# Tuning an antibody against a BON domain protein

The starting design is an antibody Fv modelled against a BON domain-containing protein from Sphingobacteriaceae. Its heavy chain (HC) makes most of the contacts, with the light chain (LC) alongside.

Target: MGLFDQVNKAVVNQQQQNNYGDVLKKAGINIPNLWVQDVDGTLTIAGTVPDMQTAEKAVAALKSQPGVVNVFNLLEMEDLTSKNIKMKVITQSSNLNIRKGPGTDYEIVGKAKHESQVQLIKKMYNDWYYVRTEDGVEGFSSANYLQGI

Starting design: VH: EVQLVESGPALVKPTQTLTLTCSFSGFSLTRIFATVSWIRQPPGKALEWLALIMNLPFEEYITYSSSLKTRLTISKDTSKSQVVLTMTNMDPVDTATYYCARSKVNFAEGKFSIDLWGRGTLVTVSS VL: QPVLTQPPSASGTPGQRVTISCSGSSSNIGILGVSWYQQVPGTAPKLLIYGNDERPSGVPDRFSGSKSATSASLAISGLQSEDEADYYCAALDSSGSLRVVFGGGTKLTVL

Backbone model:
């Protein structure tokens, strides 16, 4: 089930989007590509932020709002493709799973070989990195198994 | 610097399939809500939007012109920094300059714009 | 049949103020607003106004935009010969799948 299957319905909920955007602006947080979905007090927030601290502040600000039960955080940091950052797979002996989403509950779409290099494309809030393997597989992997070179 | 460049054949025969590539630099399509559109303009006529592809965290959001959707396919290849449009069963009335363009969407403020345009590529459909 | 309606032409003399209208609906301009594009013949369109009334860097302040409920207006004050171009409004339409809609364009002639 896709979290964004109803992008056009998010547009229809313009006032709700604007209300949560104002909460973040009052907290000093500007997210130009902000998207917020509220389903019975469970919020999903997406957009691009400069660092982890900004993402944490945004989630905290939304959690303080009346009627908010939980915040599902899909905030990402800026794309790093142009910096050509390489990271080494530091698994003990196994190949590293590359997943469709930023967590262990997401489908595996490929693997990065033990001790191979991957290109860091972007960082997610929860210490998952979006990477590209030497053989061209793109997806999310846990930062715990990646080391900067 | 940020730019988009269209490439593809200048001449296509009727019934053939057109493939156009939009190559971009200075920005990424991995950013959430990153959006590229294809837009065409027949000589002396108005702009006509064809398709868009919008990046989502785990998937893509793709829409087509309602009148042309059965003939159009849009896809992206982030490793090549490319967006590709395929249009089937070309006809002389499809002669136009084809543009790729980047869009910005701010859902919270309710704003949409097409802030960066390629120079366009003329495609002539003739036997 | 463009989803957004513009007059096909407009004209003025240097120094005058000219306006170009764009009529839409609650499913497009009414939700995500309007943007305006200038196209000099033989060139690609260029963003002129976004967010109904905001100018990108490099666009002179004699270009201005406004919006009411489901329609919009582009105004050009102090008209100059270089303003002779085609002008398009555009919006994102949400009545079904999200689609970009353009006006039919307005050919501005500077007399």
């Amino acid at each position: 089930m896709g979290l964004f299957d109803q992008v056009n319905k998010a547009v229809v909920n313009q006032q709700q989007q604007n209300n949560y955007g104002d909460v973040l602006k009052k907290a000093g947080i500007n997210i130009p590509n902000l998207w917020v979905q509220d389903v019975d007090g469970t919020l999903t927030i997406a957009g691009t932020v400069p660092d982890m601290q900004t993402a944490e502040k945004a989630v905290a600000a939304l959690k303080s709002q009346p009627g908010v039960v939980n915040v599902f955080n899909l905030l990402e940091m800026e794309d790093l493709t142009s910096k050509n950052i390489k990271m080494k797979v530091i698994t003990q002996s196994s190949n590293l799973n590359i997943r469709k989403g930023p967590g262990t509950d997401y489908e595996i779409v490929g693997k990065a070989k033990h001790e191979s290099q991957v290109q860091l494309i972007k960082k997610m809030y929860n210490d998952w990195y979006y990477v590209r393997t030497e053989d061209g597989v793109e997806g999310f992997s846990s930062a715990n198994y990646l080391q900067g070179i | 610097e940020v730019q988009l460049v269209e490439s593809g054949p200048a001449l296509v025969k009727p019934t053939q399939t057109l493939t156009l590539t939009c190559s971009f630099s200075g920005f990424s399509l991995t950013r959430i809500f990153a959006t590229v559109s294809w837009i065409r303009q027949p000589p002396g006529k108005a702009l006509e939007w064809l398709a868009l592809i919008m990046n989502l965290p785990f998937e893509e959001y793709i829409t087509y012109s309602s009148s042309l959707k059965t003939r159009l396919t849009i896809s992206k290849d982030t490793s090549k920094s490319q967006v590709v449009l395929t249009m089937t069963n070309m006809d002389p009335v499809d002669t136009a300059t084809y543009y790729c363009a980047r869009s910005k969407v701010n859902f919270a403020e309710g704003k949409f714009s097409i802030d960066l345009w390629g120079r366009g590529t003329l495609v002539t459909v003739s036997s | 049949q463009p989803v957004l309606t513009q007059p096909p032409s407009a004209s003025g003399t240097p120094g005058q103020r000219v306006t170009i209208s764009c009529s839409g609906s609650s499913s497009n301009i009414g939700i995500l607003g309007v943007s305006w594009y200038q196209q000099v013949p033989g060139t690609a369109p260029k963003l002129l106004i976004y967010g109904n009334d905001e100018r990108p860097s490099g666009v002179p302040d004699r270009f201005s935009g406004s919006k009411s409920a489901t329609s919009a207006s582009l105004a050009i004050s102090g008209l100059q010969s270089e303003d002779e171009a085609d002008y398009y409004c555009a919006a994102l339409d949400s009545s079904g799948s999200l689609r970009v809609v353009f006006g039919g364009g307005t050919k501005l002639t500077v007399l």

Numbering is sequential along each chain. Binder residues carry HC or LC, and unprefixed residues belong to the target. CDR-H1 reaches Trp35, Glu76 and Asp79, CDR-H2 covers Phe4 and Val7, CDR-H3 meets Gln14 and Pro32, and the LC rests on Asn8 and Val11.

All structures and binding outcomes here are computed, not measured. Each candidate is compared with the baseline, the best design so far.

## HC I32L and Y61T

Problem: HC Ile32 packs against Ala46 and Glu76, and HC Tyr61 against Val7. What happens with leucine and threonine there?

Solution: Predicted binding is about the same, so the baseline stays. HC Leu32 keeps the backbone hydrogen bonds to Asn33 and Glu76, while HC Thr61 only grazes Val7. The tyrosine ring seems dispensable.

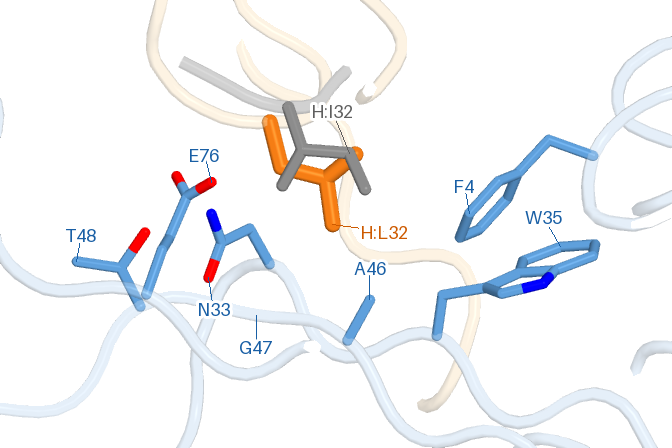
HC I32L near Asn33, Ala46 and Glu76, with the old side chain gray, the new one orange and target residues blue. These views use one predicted model apiece and draw its polar contacts as dashes; some don't hold up in repeat predictions, and the text doesn't count them.

## HC Y61L and N106W

Problem: HC Tyr61 touches Val7, and HC Asn106 hydrogen-bonds to the Pro32 backbone. How do leucine and tryptophan compare?

Solution: The prediction hardly moves, and neither is kept. HC Leu61 contacts Asn8, and HC Trp106 packs against Pro32, perhaps offsetting the lost hydrogen bond.

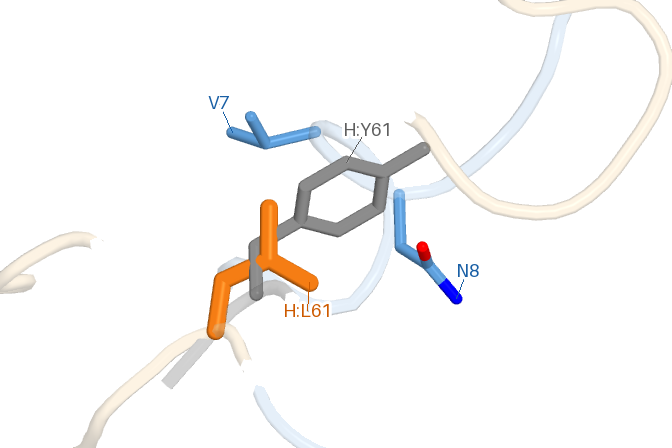
HC Y61L beside Val7 and Asn8.

## HC S28T and LC G96N

Problem: HC Ser28 hydrogen-bonds to Asp79, and the LC Gly96 backbone to Asn8. What do larger polar residues do?

Solution: The predicted effect is neutral, leaving the baseline unchanged. LC Asn96 preserves the backbone bond, but HC Thr28 loses Asp79, suggesting that contact contributes little.

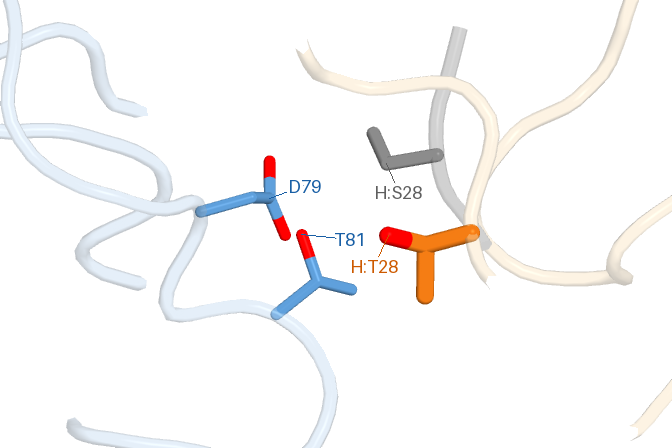
HC S28T near Asp79 and Thr81.

## HC R31H and F107Q

Problem: HC Arg31 hydrogen-bonds to Thr48 and forms a salt bridge with Glu78. HC Phe107 packs against Val7, Val11 and Trp35. How do histidine and glutamine fare?

Solution: Predicted binding is weaker, and both are dropped. HC His31 bonds to Glu76 instead. HC Gln107 keeps Trp35 and bonds to the Ala10, Leu34 and Val36 backbones, but leaves the valines. These polar contacts may not repay the lost hydrophobic packing, though either substitution could be responsible.

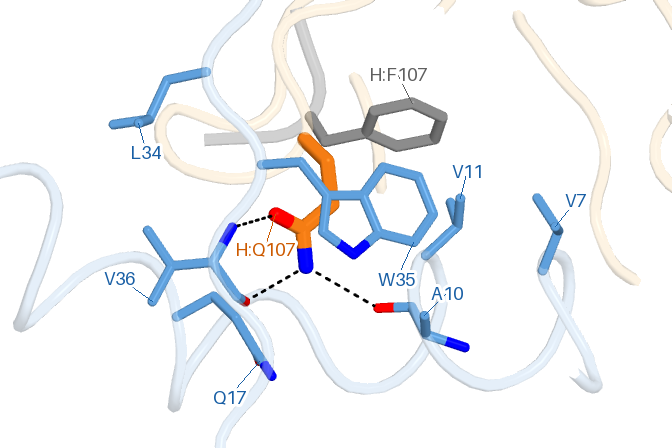
HC F107Q among Val7, Ala10, Val11 and Trp35.

## HC S28N, L56A and Y61R

Problem: HC Ser28 bonds to Asp79, HC Leu56 covers Phe4 and Val7, and HC Tyr61 also meets Val7. What follows from asparagine, alanine and arginine?

Solution: The candidate comes out far behind in the prediction and is discarded. No reliable pose emerges. Removing bulk and adding charge beside one hydrophobic patch is a plausible cause.

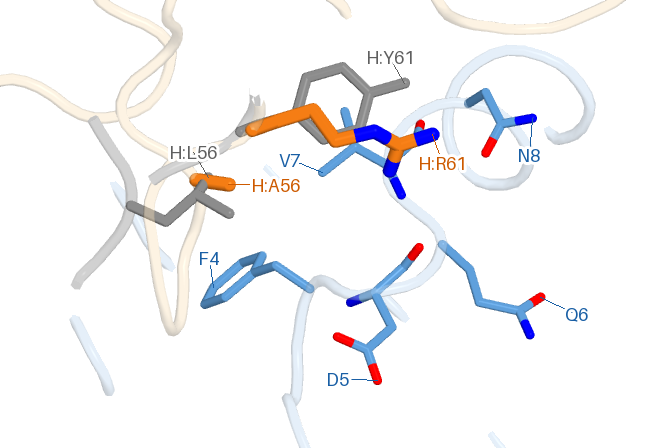
HC Y61R and L56A overlaid on the baseline pose near Phe4, Val7 and Asn8.

## LC L32V and L98F

Problem: LC Leu32 touches Val11, and LC Leu98 touches Asn8 and Val11. Does the size of these side chains matter?

Solution: The pair is computed to be roughly neutral and is not kept. Valine and phenylalanine make the same contacts, so this surface appears to accept varied hydrophobic shapes.

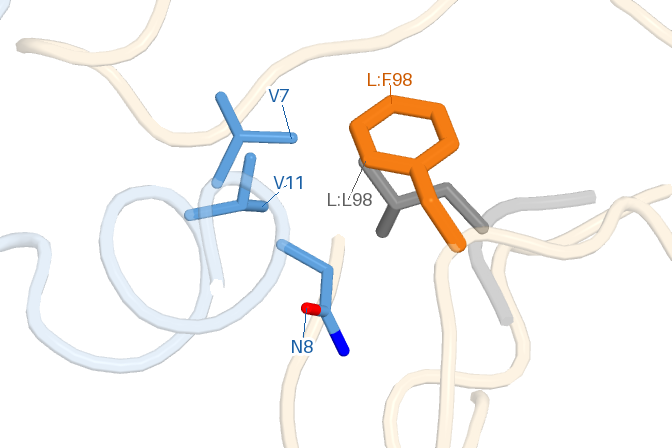
LC L98F beside Val7, Asn8 and Val11.

## HC I32V and F58I

Problem: HC Ile32 sits against Ala46 and Glu76, while HC Phe58 spans Leu74, Gly101, Pro102, Tyr106 and Phe140. What does shrinking both do?

Solution: The predicted effect is positive, making this the baseline. HC Val32 packs against Gly47 and Glu76, keeping its backbone bond to the latter, and HC Ile58 meets Leu3 and Gly101. The LC gains contacts with Val7 and Val12, while the HC Arg31 salt bridge disappears. Smaller side chains may let the loops settle differently, but the contacts offer no clear explanation.

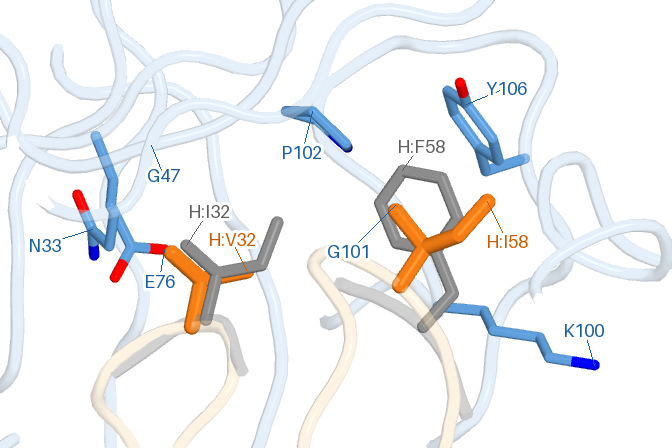
HC F58I and I32V with Gly47, Glu76, Gly101 and Tyr106.

## HC E59T and G110D

Problem: HC Glu59 now hydrogen-bonds to the Phe4 backbone, and HC Gly110 brushes Gln14. What happens with threonine and aspartate?

Solution: Predicted binding is much weaker, and the baseline holds. The model cannot place the antibody with confidence. Threonine may be too short for the bond, or CDR-H3 may need glycine's flexibility.

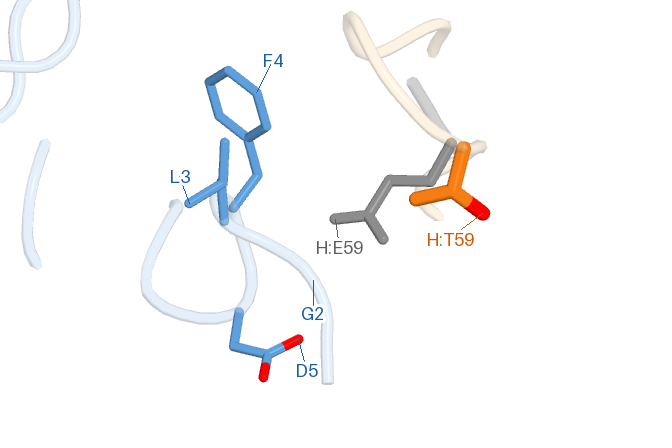
HC E59T overlaid on the baseline pose near Leu3, Phe4 and Asp5.

## HC T30S and F107K

Problem: HC Thr30 contacts Asp79, Ile121 and Lys122, while HC Phe107 packs against Val11 and Trp35. How do serine and lysine compare?

Solution: This pair is computed to be strongly unfavorable and is dropped. No dependable pose is found. As with glutamine earlier, a polar residue at HC 107 probably suits its hydrophobic neighbors poorly, although neither was tested alone.

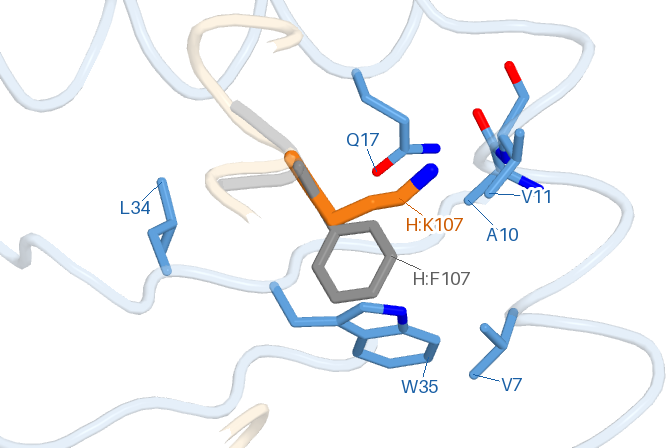
HC F107K near Val7, Val11 and Trp35.

## HC V105W, HC N106S and LC G30D

Problem: HC Asn106 bonds to the Pro32 backbone, while HC Val105 and LC Gly30 make no lasting contact. What does changing all three do?

Solution: The candidate comes out ahead in the prediction and becomes the baseline. HC Ser106 keeps the bond, HC Trp105 skims Pro32 and Asn33, and LC Asp30 stays clear. HC Ile58 picks up Lys100 as some LC packing is lost. These contacts do not explain the gain.

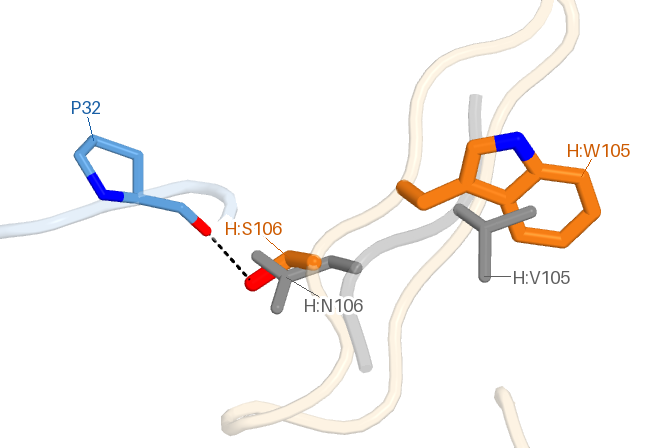
HC N106S and V105W beside Pro32.

## HC F33Y and S106K

Problem: HC Phe33 packs against Trp35 and Ala46, and HC Ser106 bonds to the Pro32 backbone. What do an added hydroxyl and a lysine bring?

Solution: The predicted effect is strongly negative, so neither is kept. The pose becomes uncertain. The hydroxyl may crowd a nonpolar site, or the charge may be unwelcome at HC 106, where bulky tryptophan was tolerated.

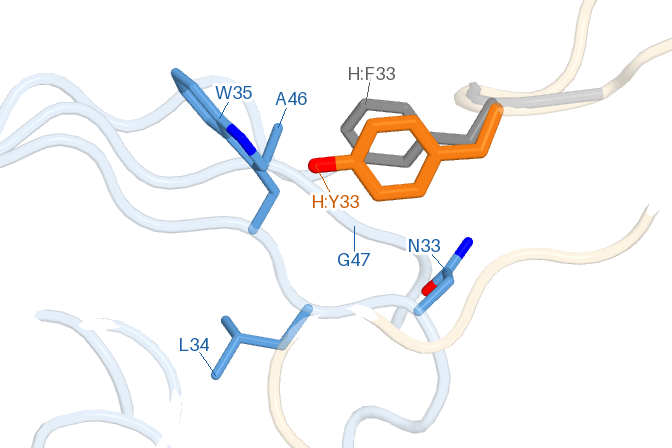
HC F33Y overlaid on the baseline pose near Trp35 and Ala46.

## HC T30Y and Y61L

Problem: HC Thr30 bonds to Asp79 and Lys122 and packs against Ile121, while HC Tyr61 touches Val7. What happens with tyrosine and leucine, respectively?

Solution: Predicted binding is stronger, and both join the baseline. HC Tyr30 gives up Asp79 but keeps its backbone bond to Lys122, packs against Thr81, Ile121, Tyr130 and Glu138, and hydrogen-bonds to Arg132 and Glu138. HC Leu61 covers Val7 and Asn8. A ring with a polar tip plausibly suits this mixed surface, though the credit cannot be separated.

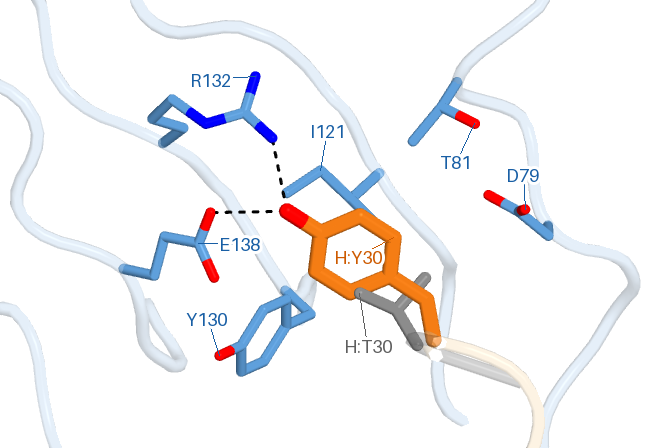
HC T30Y among Thr81, Ile121, Tyr130, Arg132 and Glu138.

## HC R31Y and LC L32I

Problem: HC Arg31 hydrogen-bonds to Thr48, and LC Leu32 lightly touches Gln14. How do tyrosine and isoleucine fare?

Solution: The combination is computed to be unfavorable, and the baseline stands. HC Tyr31 only grazes Glu76, and LC Ile32 only grazes Val11. Losing the Thr48 bond, as histidine also did, is a likely cost.

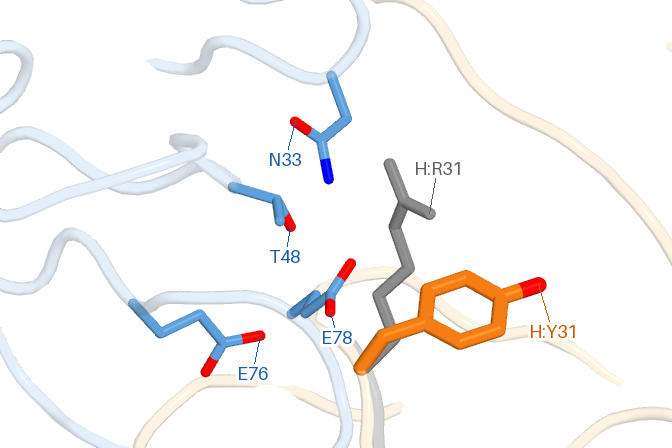
HC R31Y near Thr48, Glu76 and Glu78.

## HC F33M and LC S97Y

Problem: HC Phe33 rests on Trp35 and Ala46, and LC Ser97 shares a backbone hydrogen bond with Lys9. What do methionine and tyrosine change?

Solution: Predicted binding is far weaker, and both are dropped. The antibody adopts another pose, with HC Met33 at Leu74 and Glu76 and LC Tyr97 at Phe72. The phenyl ring may help fix the original orientation, though the LC substitution could also disturb it.

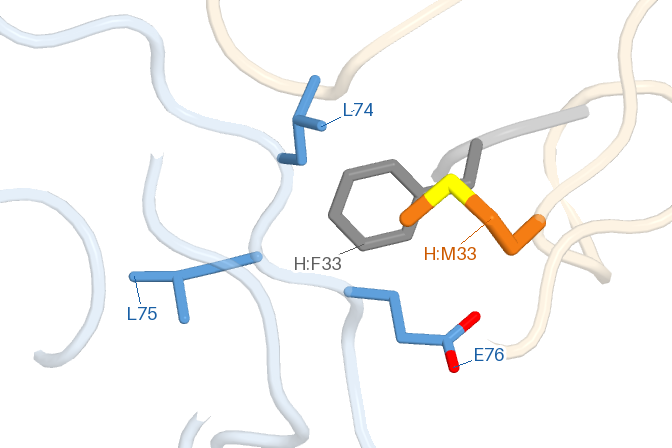
HC F33M with the two binders overlaid near Leu74, Leu75 and Glu76.

## HC Y30H and V32R

Problem: HC Tyr30 spans the surface around Ile121 and Glu138, and HC Val32 packs against Gly47 and Glu76. How do histidine and arginine compare?

Solution: The candidate falls far behind in the prediction and is not kept. It has no convincing pose. Histidine may lack tyrosine's reach, and arginine may not fit where compact hydrophobic residues did.

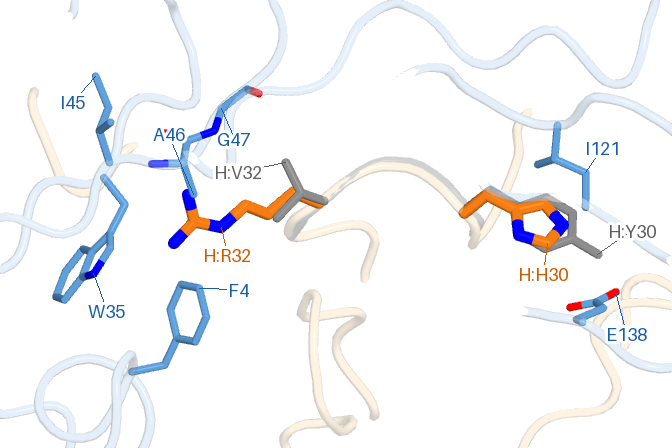
HC Y30H and V32R overlaid on the baseline pose near Ala46, Gly47, Ile121 and Glu138.

## The resulting design

The best design carries HC T30Y, I32V, F58I, Y61L, V105W and N106S, plus LC G30D. Its predicted binding is far stronger than the starting design's, and its interface is modelled with confidence.

Final design: VH: EVQLVESGPALVKPTQTLTLTCSFSGFSLYRVFATVSWIRQPPGKALEWLALIMNLPIEELITYSSSLKTRLTISKDTSKSQVVLTMTNMDPVDTATYYCARSKWSFAEGKFSIDLWGRGTLVTVSS VL: QPVLTQPPSASGTPGQRVTISCSGSSSNIDILGVSWYQQVPGTAPKLLIYGNDERPSGVPDRFSGSKSATSASLAISGLQSEDEADYYCAALDSSGSLRVVFGGGTKLTVL

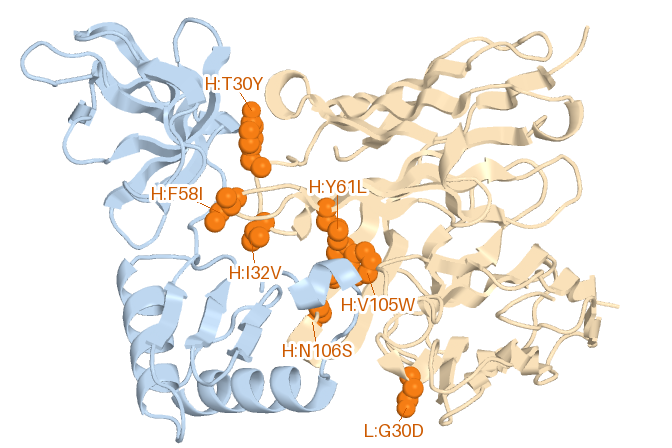
The final complex, with the target pale blue, the binder pale orange and substituted side chains as orange spheres.

## What this target wants

Substitutions were tested in groups, so single-position preferences are inferences. In CDR-H1, the predictions favor tyrosine at HC 30 for the surface around Ile121 and Glu138, arginine at HC 31 for Thr48, a compact hydrophobic residue at HC 32, and phenylalanine at HC 33 against Trp35 and Ala46.

They also favor nonpolar residues at HC 56, 57, 58 and 61, covering Phe4, Val7, Leu74 and Tyr106. In CDR-H3, they point to serine at HC 106, phenylalanine at HC 107 against Trp35, and backbone bonds from HC 107 and 108 to Gln14. LC 32 and 98 appear tolerant of different hydrophobic residues.

The predictions argue against polar replacements for HC Phe107, new positive charges at HC 32, 61 or 106, and changing HC Glu59 and HC Gly110 together.